The target is a ketosteroid isomerase-like protein from Streptomycetaceae.

Target sequence: MHSINFNEGTTMSASVIQFFYEAMKSQDPAALATSLADDVVIAEPSALPYGGTTTSRDEFFQKVPGWLNQFSTWQFVEGEIFGDGDRLAGLWSAVFTAHASGETFRYQQFERYEVRGRAISKVDVYQSDTQGLIDFFKKNGPAW

Starting minibinder sequence: DDDDDEELIEELYEAALLIIKEFKELEDENADDPEAKKKVRAAEAEFIRGLADAMDALYERKERKEKN

Predicted structure:
Amino acid sequence: MHSINFNEGTTMSASVIQFFYEAMKSQDPAALATSLADDVVIAEPSALPYGGTTTSRDEFFQKVPGWLNQFSTWQFVEGEIFGDGDRLAGLWSAVFTAHASGETFRYQQFERYEVRGRAISKVDVYQSDTQGLIDFFKKNGPAW
Amino acid sequence: DDDDDEELIEELYEAALLIIKEFKELEDENADDPEAKKKVRAAEAEFIRGLADAMDALYERKERKEKN
Repeated sequence: MHSINFNEGTTMSASVIQFFYEAMKSQDPAALATSLADDVVIAEPSALPYGGTTTSRDEFFQKVPGWLNQFSTWQFVEGEIFGDGDRLAGLWSAVFTAHASGETFRYQQFERYEVRGRAISKVDVYQSDTQGLIDFFKKNGPAW
Repeated sequence: DDDDDEELIEELYEAALLIIKEFKELEDENADDPEAKKKVRAAEAEFIRGLADAMDALYERKERKEKN
């Protein structure tokens, strides 16, 4: 009984995700836009009000932050990056604060990434508690 | 296959992270001055764009070497 352990090399791809997380944490529009490819494909869970797939950076910003910012503020808390190269993922947490009620909701998001050069080219999004997000949005956000 | 290109890209990421942090501090120091904050954001965007252009050039050069 034996196994082969592969040394997982750190690649420049992980640096792309680290930059992306710092851009989110600092709420830095220029850095955030730079971290994403023009044609980034981002797939959000279909049950969310902004669910489905966007196929450009501009489409994503209009659809997802554009909707969320109407009624809430958002703050990245912390993130952890896993893997390298072709197998790159992360787990991060953030907090929404509803403008009208002051209610907060903390959540975690798991993302699988593809990277092309200095920028993220694909993001597949998953949450452990998508229903909790739905409930928060129905209570505090516009109808959808 | 040159380690120098990879090392330069990593150095640019280190610089980019420092730039984000330094400009955030400068923005916070000017919290009560909307015109100063606007100038800080514009200056940062310009630096970030320059670093991105440099990274794009290095990644393109690295890819050509790997294909040859």

All structures and effects on binding described here are computed predictions, not measurements.

Round 1 gives the binder glutamine in place of Lys24, valine in place of Ile48 and glutamate in place of Met55. The variant is predicted to bind much more weakly than the starting design, which serves as the parent sequence. In the parent, Ile48 rests against target Thr34 and Met55 against target Arg118, while Lys24 only grazes target Ser26. The variant cannot be placed reliably on the target, perhaps because one nonpolar contact shrinks and another becomes charged.

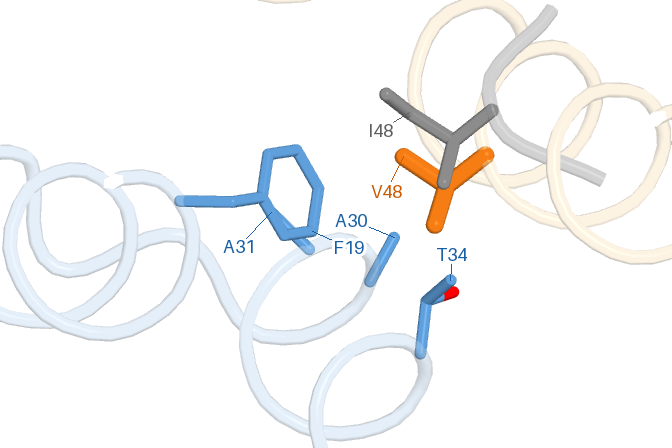
Valine in place of Ile48, overlaid on the parent's pose near target Phe19, Ala30, Ala31 and Thr34, with the old side chain gray, the new one orange and target residues blue. Only one of the repeated predictions is pictured each time, with dashes for its possible hydrogen bonds; the discussion ignores those that don't recur across predictions.

Round 2 tries valine in place of Ile9 and glutamine in place of Tyr59, and the modelled interaction gets far weaker. Both original side chains touch target Met12, and Tyr59 also lies against target Gly117 and Arg118. No dependable complex emerges, so it is only an inference that the methionine needs more nonpolar cover than the replacements offer.

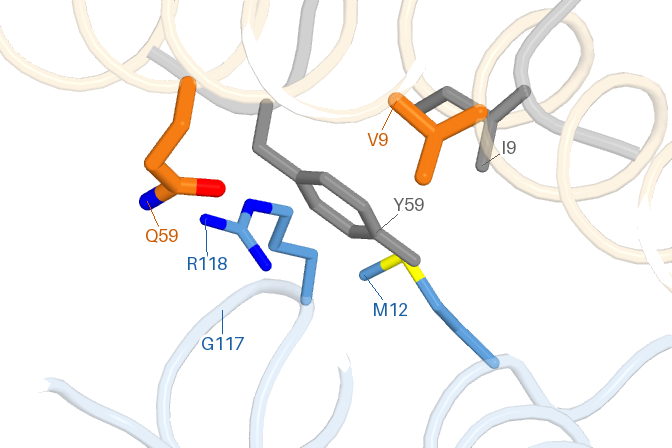
Glutamine in place of Tyr59 and valine in place of Ile9, beside target Met12, Gly117 and Arg118.

In round 3, glutamine in place of Glu10, valine in place of Ala45 and glutamate in place of Tyr59 are predicted to impair binding severely. The parent's Glu10 and Tyr59 both contact target Met12, whereas Ala45 hardly reaches target Ala30. The variant's position is uncertain. Losing the aromatic ring is again a plausible cause, though the changes cannot be separated.

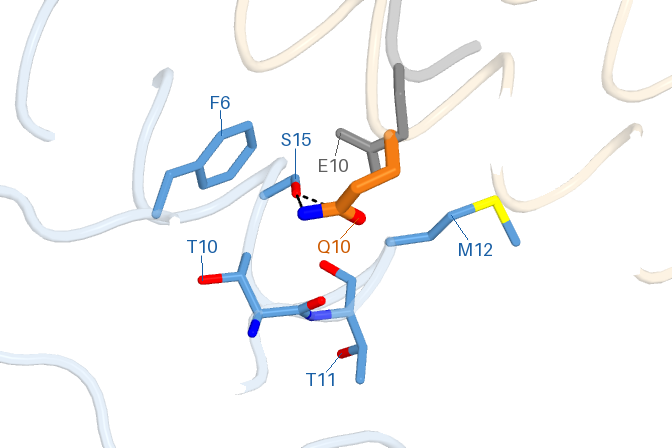
Glutamine in place of Glu10, with target Thr10, Thr11, Met12 and Ser15.

With tyrosine in place of Ile9 and lysine in place of Ile20, the round 4 variant is predicted to bind far more weakly. Binder Ile9 originally meets target Met12, and Ile20 sits among target Phe19, Glu22 and Ala31. No convincing arrangement is found for the variant. Lysine could in principle pair with the glutamate, but burying its charge beside the phenylalanine may cost more.

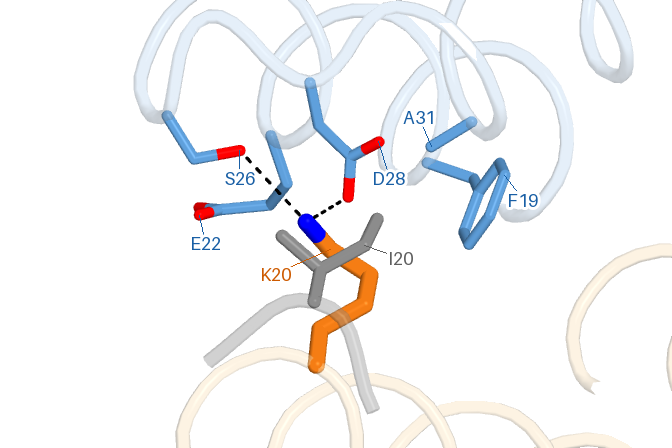
Lysine in place of Ile20, near target Phe19, Glu22 and Ala31.

Round 5 combines methionine in place of Ile9, serine in place of Lys24 and arginine in place of Glu44. The modelled interaction gets much weaker. Binder Glu44 lies close to the similarly negative target Asp28, so reversing its charge looks attractive. Yet the variant has no trustworthy bound structure, and any benefit may be outweighed by arginine's bulk or by the changes beside target Met12 and Ser26.

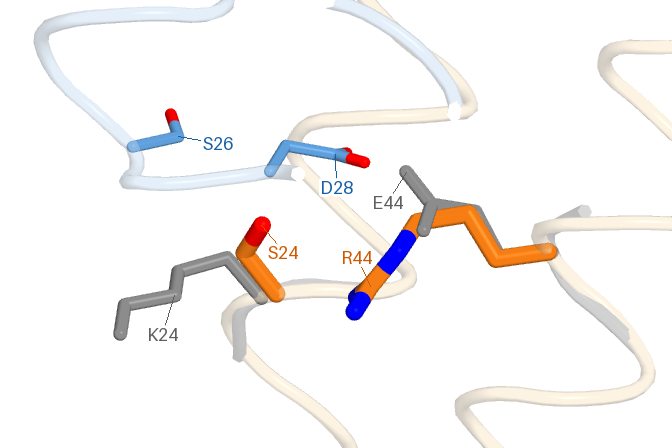
Arginine in place of Glu44 and serine in place of Lys24, superposed on the parent's pose by target Ser26 and Asp28.

Round 6 brings phenylalanine in place of Ala16, glutamine in place of Ile20 and alanine in place of Arg41, which together are predicted to impair binding greatly. The parent's Ala16 and Ile20 both touch target Phe19, while Arg41 merely skirts target Gln27 and Pro29. The new contacts cannot be read with confidence, but crowding and added polarity around the target's ring are reasonable suspects.

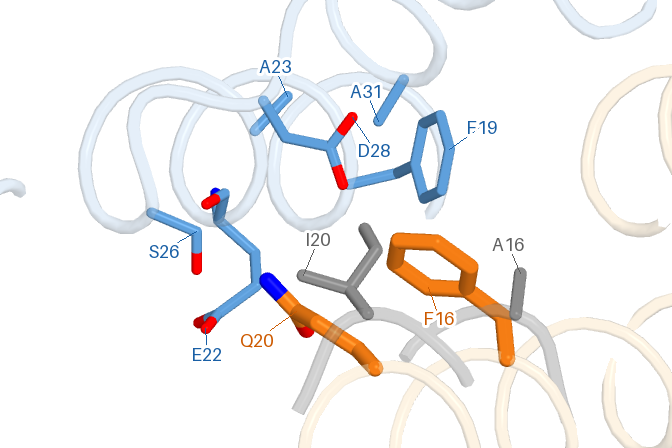
Glutamine in place of Ile20 and phenylalanine in place of Ala16, set on the parent's pose around target Phe19, Glu22 and Ala23.

The changes in round 7 are valine in place of Ile20, glutamine in place of Glu44 and methionine in place of Ala45. This design is predicted to bind much more weakly. Several contacts look favorable: Gln44 hydrogen-bonds to target Asp28, Met45 meets target Ala30, and binder Ile48 gains target Ala31. Val20 keeps target Phe19 and Glu22 but loses Ala31. These contacts do not account for so large a drop.

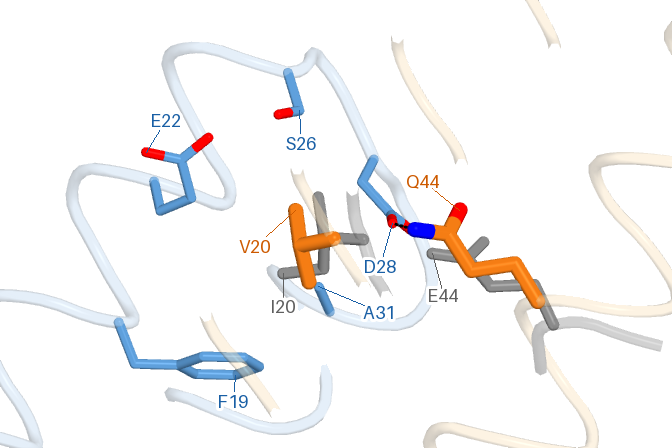
Valine in place of Ile20 and glutamine in place of Glu44, with target Phe19, Glu22, Asp28 and Ala31.

Round 8 puts arginine in place of Lys21, serine in place of Ile48 and phenylalanine in place of Tyr59, and the modelled interaction gets weaker. Arg21 turns a marginal contact with target Glu22 into a salt bridge, and Phe59 keeps the tyrosine's neighbors. Ser48 touches target Ala30, where isoleucine touched Thr34. The lost nonpolar bulk at position 48 may outweigh the new charge pair.

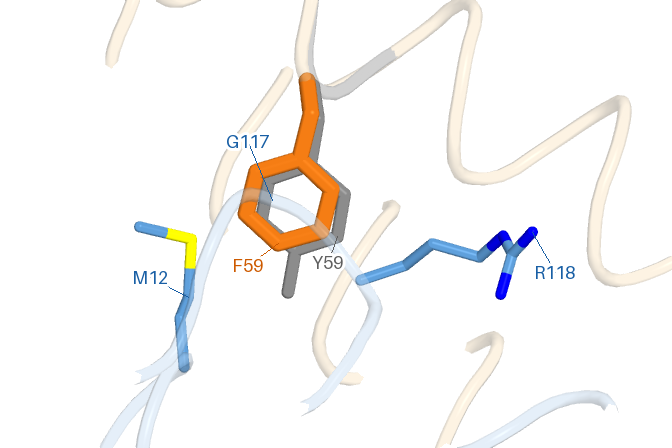
Phenylalanine in place of Tyr59, next to target Met12, Gly117 and Arg118.

Round 9 pairs isoleucine in place of Leu17 with lysine in place of Glu35. The variant is predicted to bind more tightly. Ile17 touches target Gln18, Phe19 and Glu22, just as leucine does, and position 35 makes no lasting target contact in either design. Elsewhere, binder Glu10 gains target Thr11 and Ile48 gains target Ala30 and Ala31, while Ile20 loses Ala31. The branched isoleucine may seat the helices differently, or the lysine may help by reducing the binder's negative charge. Both changes enter the parent sequence.

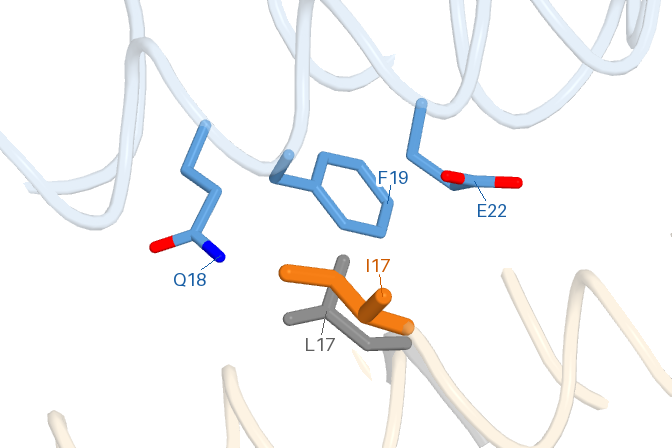
Isoleucine in place of Leu17, facing target Gln18, Phe19 and Glu22.

In round 10, serine in place of Ile20, isoleucine in place of Met55 and leucine in place of Tyr59 make the modelled interaction far weaker than that of the new parent. The binder sits differently on the target. Ser20 gives up target Phe19 and hydrogen-bonds to Gln18 and Glu22, while position 55 moves from target Arg118 to Phe19 and Thr34. Leu59 loses the tyrosine's hold on target Met12, Gly117 and Arg118. The new hydrogen bonds apparently cannot replace the original packing.

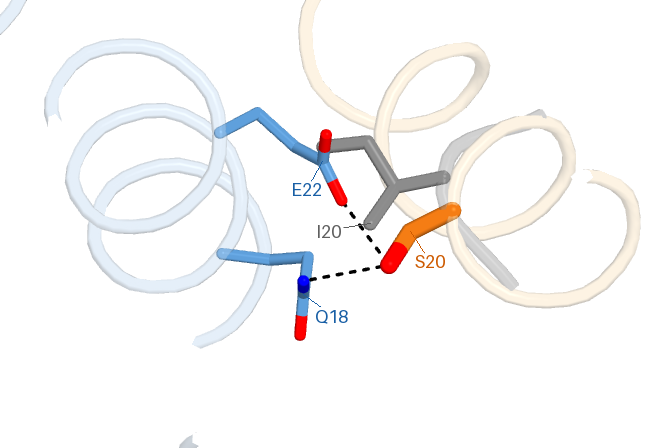
Serine in place of Ile20 near target Gln18 and Glu22, with the parent overlaid on the variant's pose.

Round 11 tries leucine in place of Tyr13, asparagine in place of Glu44 and arginine in place of Ala52, a set predicted to improve binding. Leu13 still covers target Ser15, Val16 and Phe19, though the tyrosine's hydrogen bond to the target Arg118 backbone goes. Asn44 replaces the repulsion from target Asp28 with a hydrogen bond. Arg52 leans on and hydrogen-bonds to target Thr34, where alanine touched Arg118.

Some packing is lost as well: binder Ile48 with target Thr34, Asp56 with target Arg118, and Tyr59 with target Met12. Better polar matching plausibly outweighs these losses, although no single change can take the credit. All three are carried into the parent sequence.

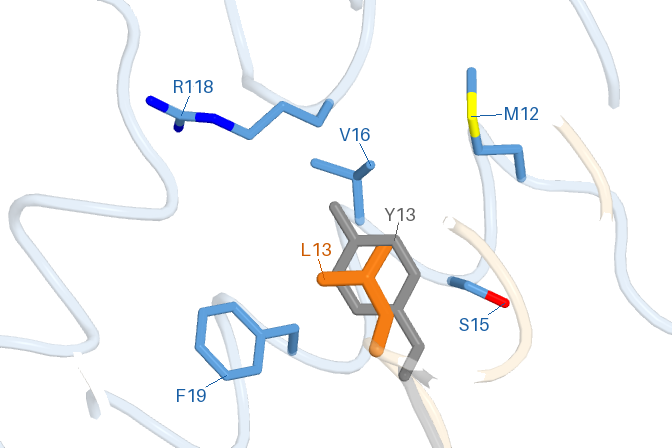
Leucine in place of Tyr13, among target Ser15, Val16, Phe19 and Arg118.

With tryptophan in place of Asp56 and glutamine in place of Tyr59 in round 12, the modelled interaction gets much weaker. The parent's Asp56 forms a salt bridge with target Arg118, and Tyr59 lies against target Gly117. The variant finds no reliable position, possibly because it removes both the charge partner and the ring that meet this target loop.

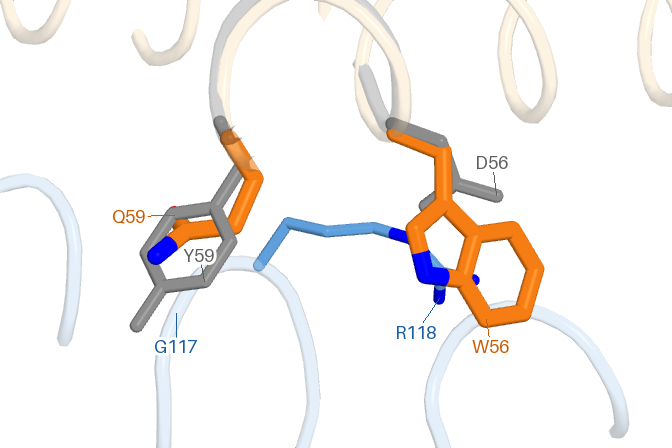
Tryptophan in place of Asp56 and glutamine in place of Tyr59, mapped onto the parent's pose at target Gly117 and Arg118.

Round 13 introduces glutamine in place of Ile48 and asparagine in place of Leu51, and the design is predicted to bind far more weakly. Gln48 retains target Ala30 and Ala31 and adds a hydrogen bond to Thr34, but Asn51 loses the leucine's contact with target Phe19. Binder Arg52 also comes close to the positive target Arg118. Polar amides seem poorly suited to this largely nonpolar patch, and repulsion may add to the cost.

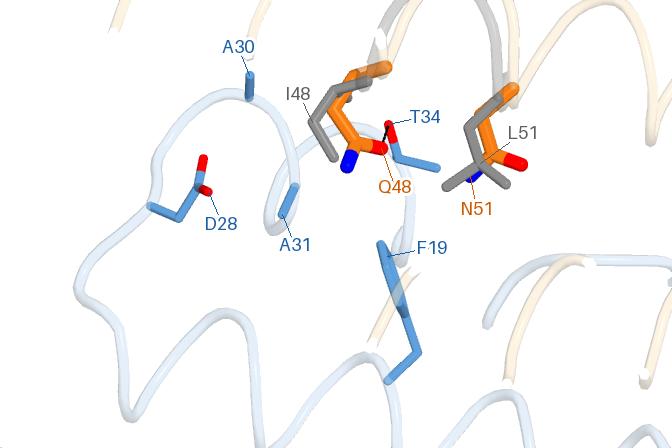
Glutamine in place of Ile48 and asparagine in place of Leu51, with target Phe19, Ala30, Ala31 and Thr34.

Arginine in place of Ile17, valine in place of Leu51 and tyrosine in place of Arg52 make up round 14 and are predicted to impair binding sharply. In the parent, Ile17 and Leu51 both touch target Phe19, and Arg52 hydrogen-bonds to target Thr34. No clear binding mode remains. Disturbing the phenylalanine's surroundings from both helices is one likely explanation.

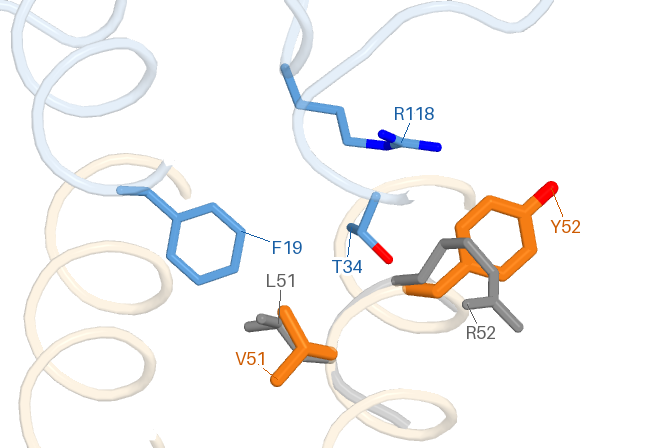
Tyrosine in place of Arg52 and valine in place of Leu51, overlaid on the parent's pose near target Phe19, Thr34 and Arg118.

Round 15 uses alanine in place of Glu6, valine in place of Ile17 and glutamate in place of Asp56. The modelled interaction gets weaker. Glu56 preserves the salt bridge to target Arg118, but Ala6 scarcely reaches target Met12, which the glutamate contacted. Val17 keeps target Phe19 and Glu22 while losing Gln18. The two shorter side chains probably leave the interface less well filled.

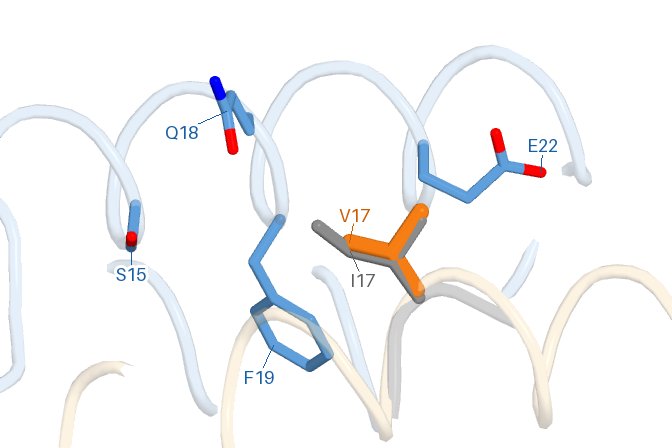
Valine in place of Ile17, beside target Ser15, Gln18, Phe19 and Glu22.

In round 16, a binder with glutamine in place of both Lys24 and Asn44 is predicted to bind much more weakly. In the current parent, Lys24 rests on target Ser26 and hydrogen-bonds to Gln27, while Asn44 bonds to target Asp28. The variant's placement is unresolved. Modest as the changes look, this loop may be sensitive to the charge and length of its partners.

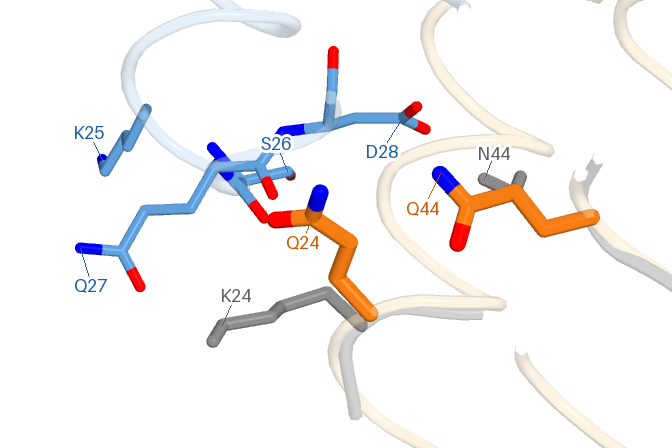
Glutamine in place of Lys24 and Asn44, superposed on the parent's pose along target Lys25 to Asp28.

Round 17 tests tyrosine in place of Ile20 and serine in place of Arg52, and the modelled interaction gets far weaker. The parent's Ile20 fits against target Phe19 and Glu22, and Arg52 reaches target Thr34. With no credible complex to inspect, the explanation is tentative: tyrosine may be too bulky for its site and serine too short for the hydrogen bond.

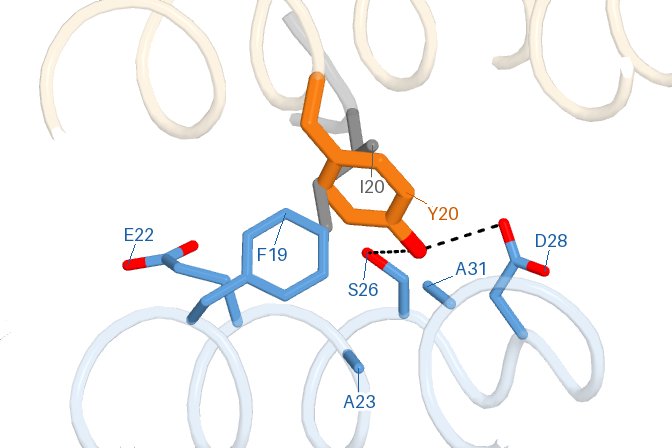
Tyrosine in place of Ile20, near target Phe19, Glu22, Ala23 and Ala31.

Round 18 has tyrosine in place of Glu6 and phenylalanine in place of Ala16. The pair is predicted to impair binding greatly. Tyr6 keeps contact with target Met12 and adds a hydrogen bond to its backbone. However, Phe16 loses the alanine's contact with target Phe19, and binder Arg52 loses its bond to target Thr34. New contacts appear with target Phe6, Met12 and Ser15, suggesting that the larger rings nudge the binder out of its earlier fit.

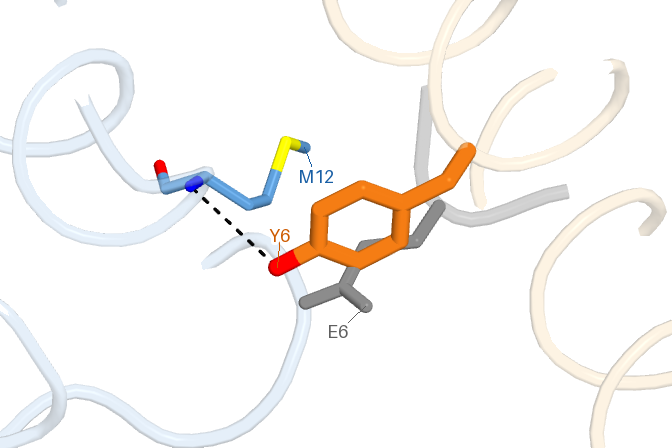
Tyrosine in place of Glu6, next to target Met12.

The best design overall comes from round 11 and is predicted to bind much more tightly than the start, with a confidently modelled interface. It carries leucine in place of Tyr13, isoleucine in place of Leu17, lysine in place of Glu35, asparagine in place of Glu44 and arginine in place of Ala52.

Final sequence: DDDDDEELIEELLEAAILIIKEFKELEDENADDPKAKKKVRAANAEFIRGLRDAMDALYERKERKEKN

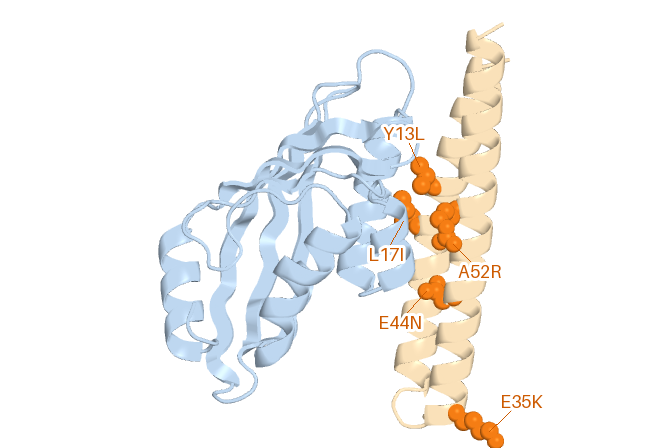
The whole final complex, with the target pale blue, the binder pale orange and side chains that differ from the start as orange spheres.

The predictions favor a binder that surrounds target Phe19 with aliphatic side chains: leucine at 13 and 51, isoleucine at 17 and 20, and a small alanine at 16. Binder Ile48 extends this surface over target Ala30 and Ala31, while Glu6, Ile9 and Glu10 cover target Met12. Around that core, they favor polar partners of suitable reach: Lys24 for target Gln27, a neutral Asn44 for target Asp28, Arg52 for target Thr34 and an acid at 56 for target Arg118. Binder Met55 and Tyr59 supply packing against the target's Gly117–Arg118 loop.

The predictions disfavor polar or charged residues in the core, a large ring at 16, replacement of Ile20 and loss of the aromatic ring at 59, even when a variant gains hydrogen bonds. Because every round combines changes, these preferences for individual positions remain inferences.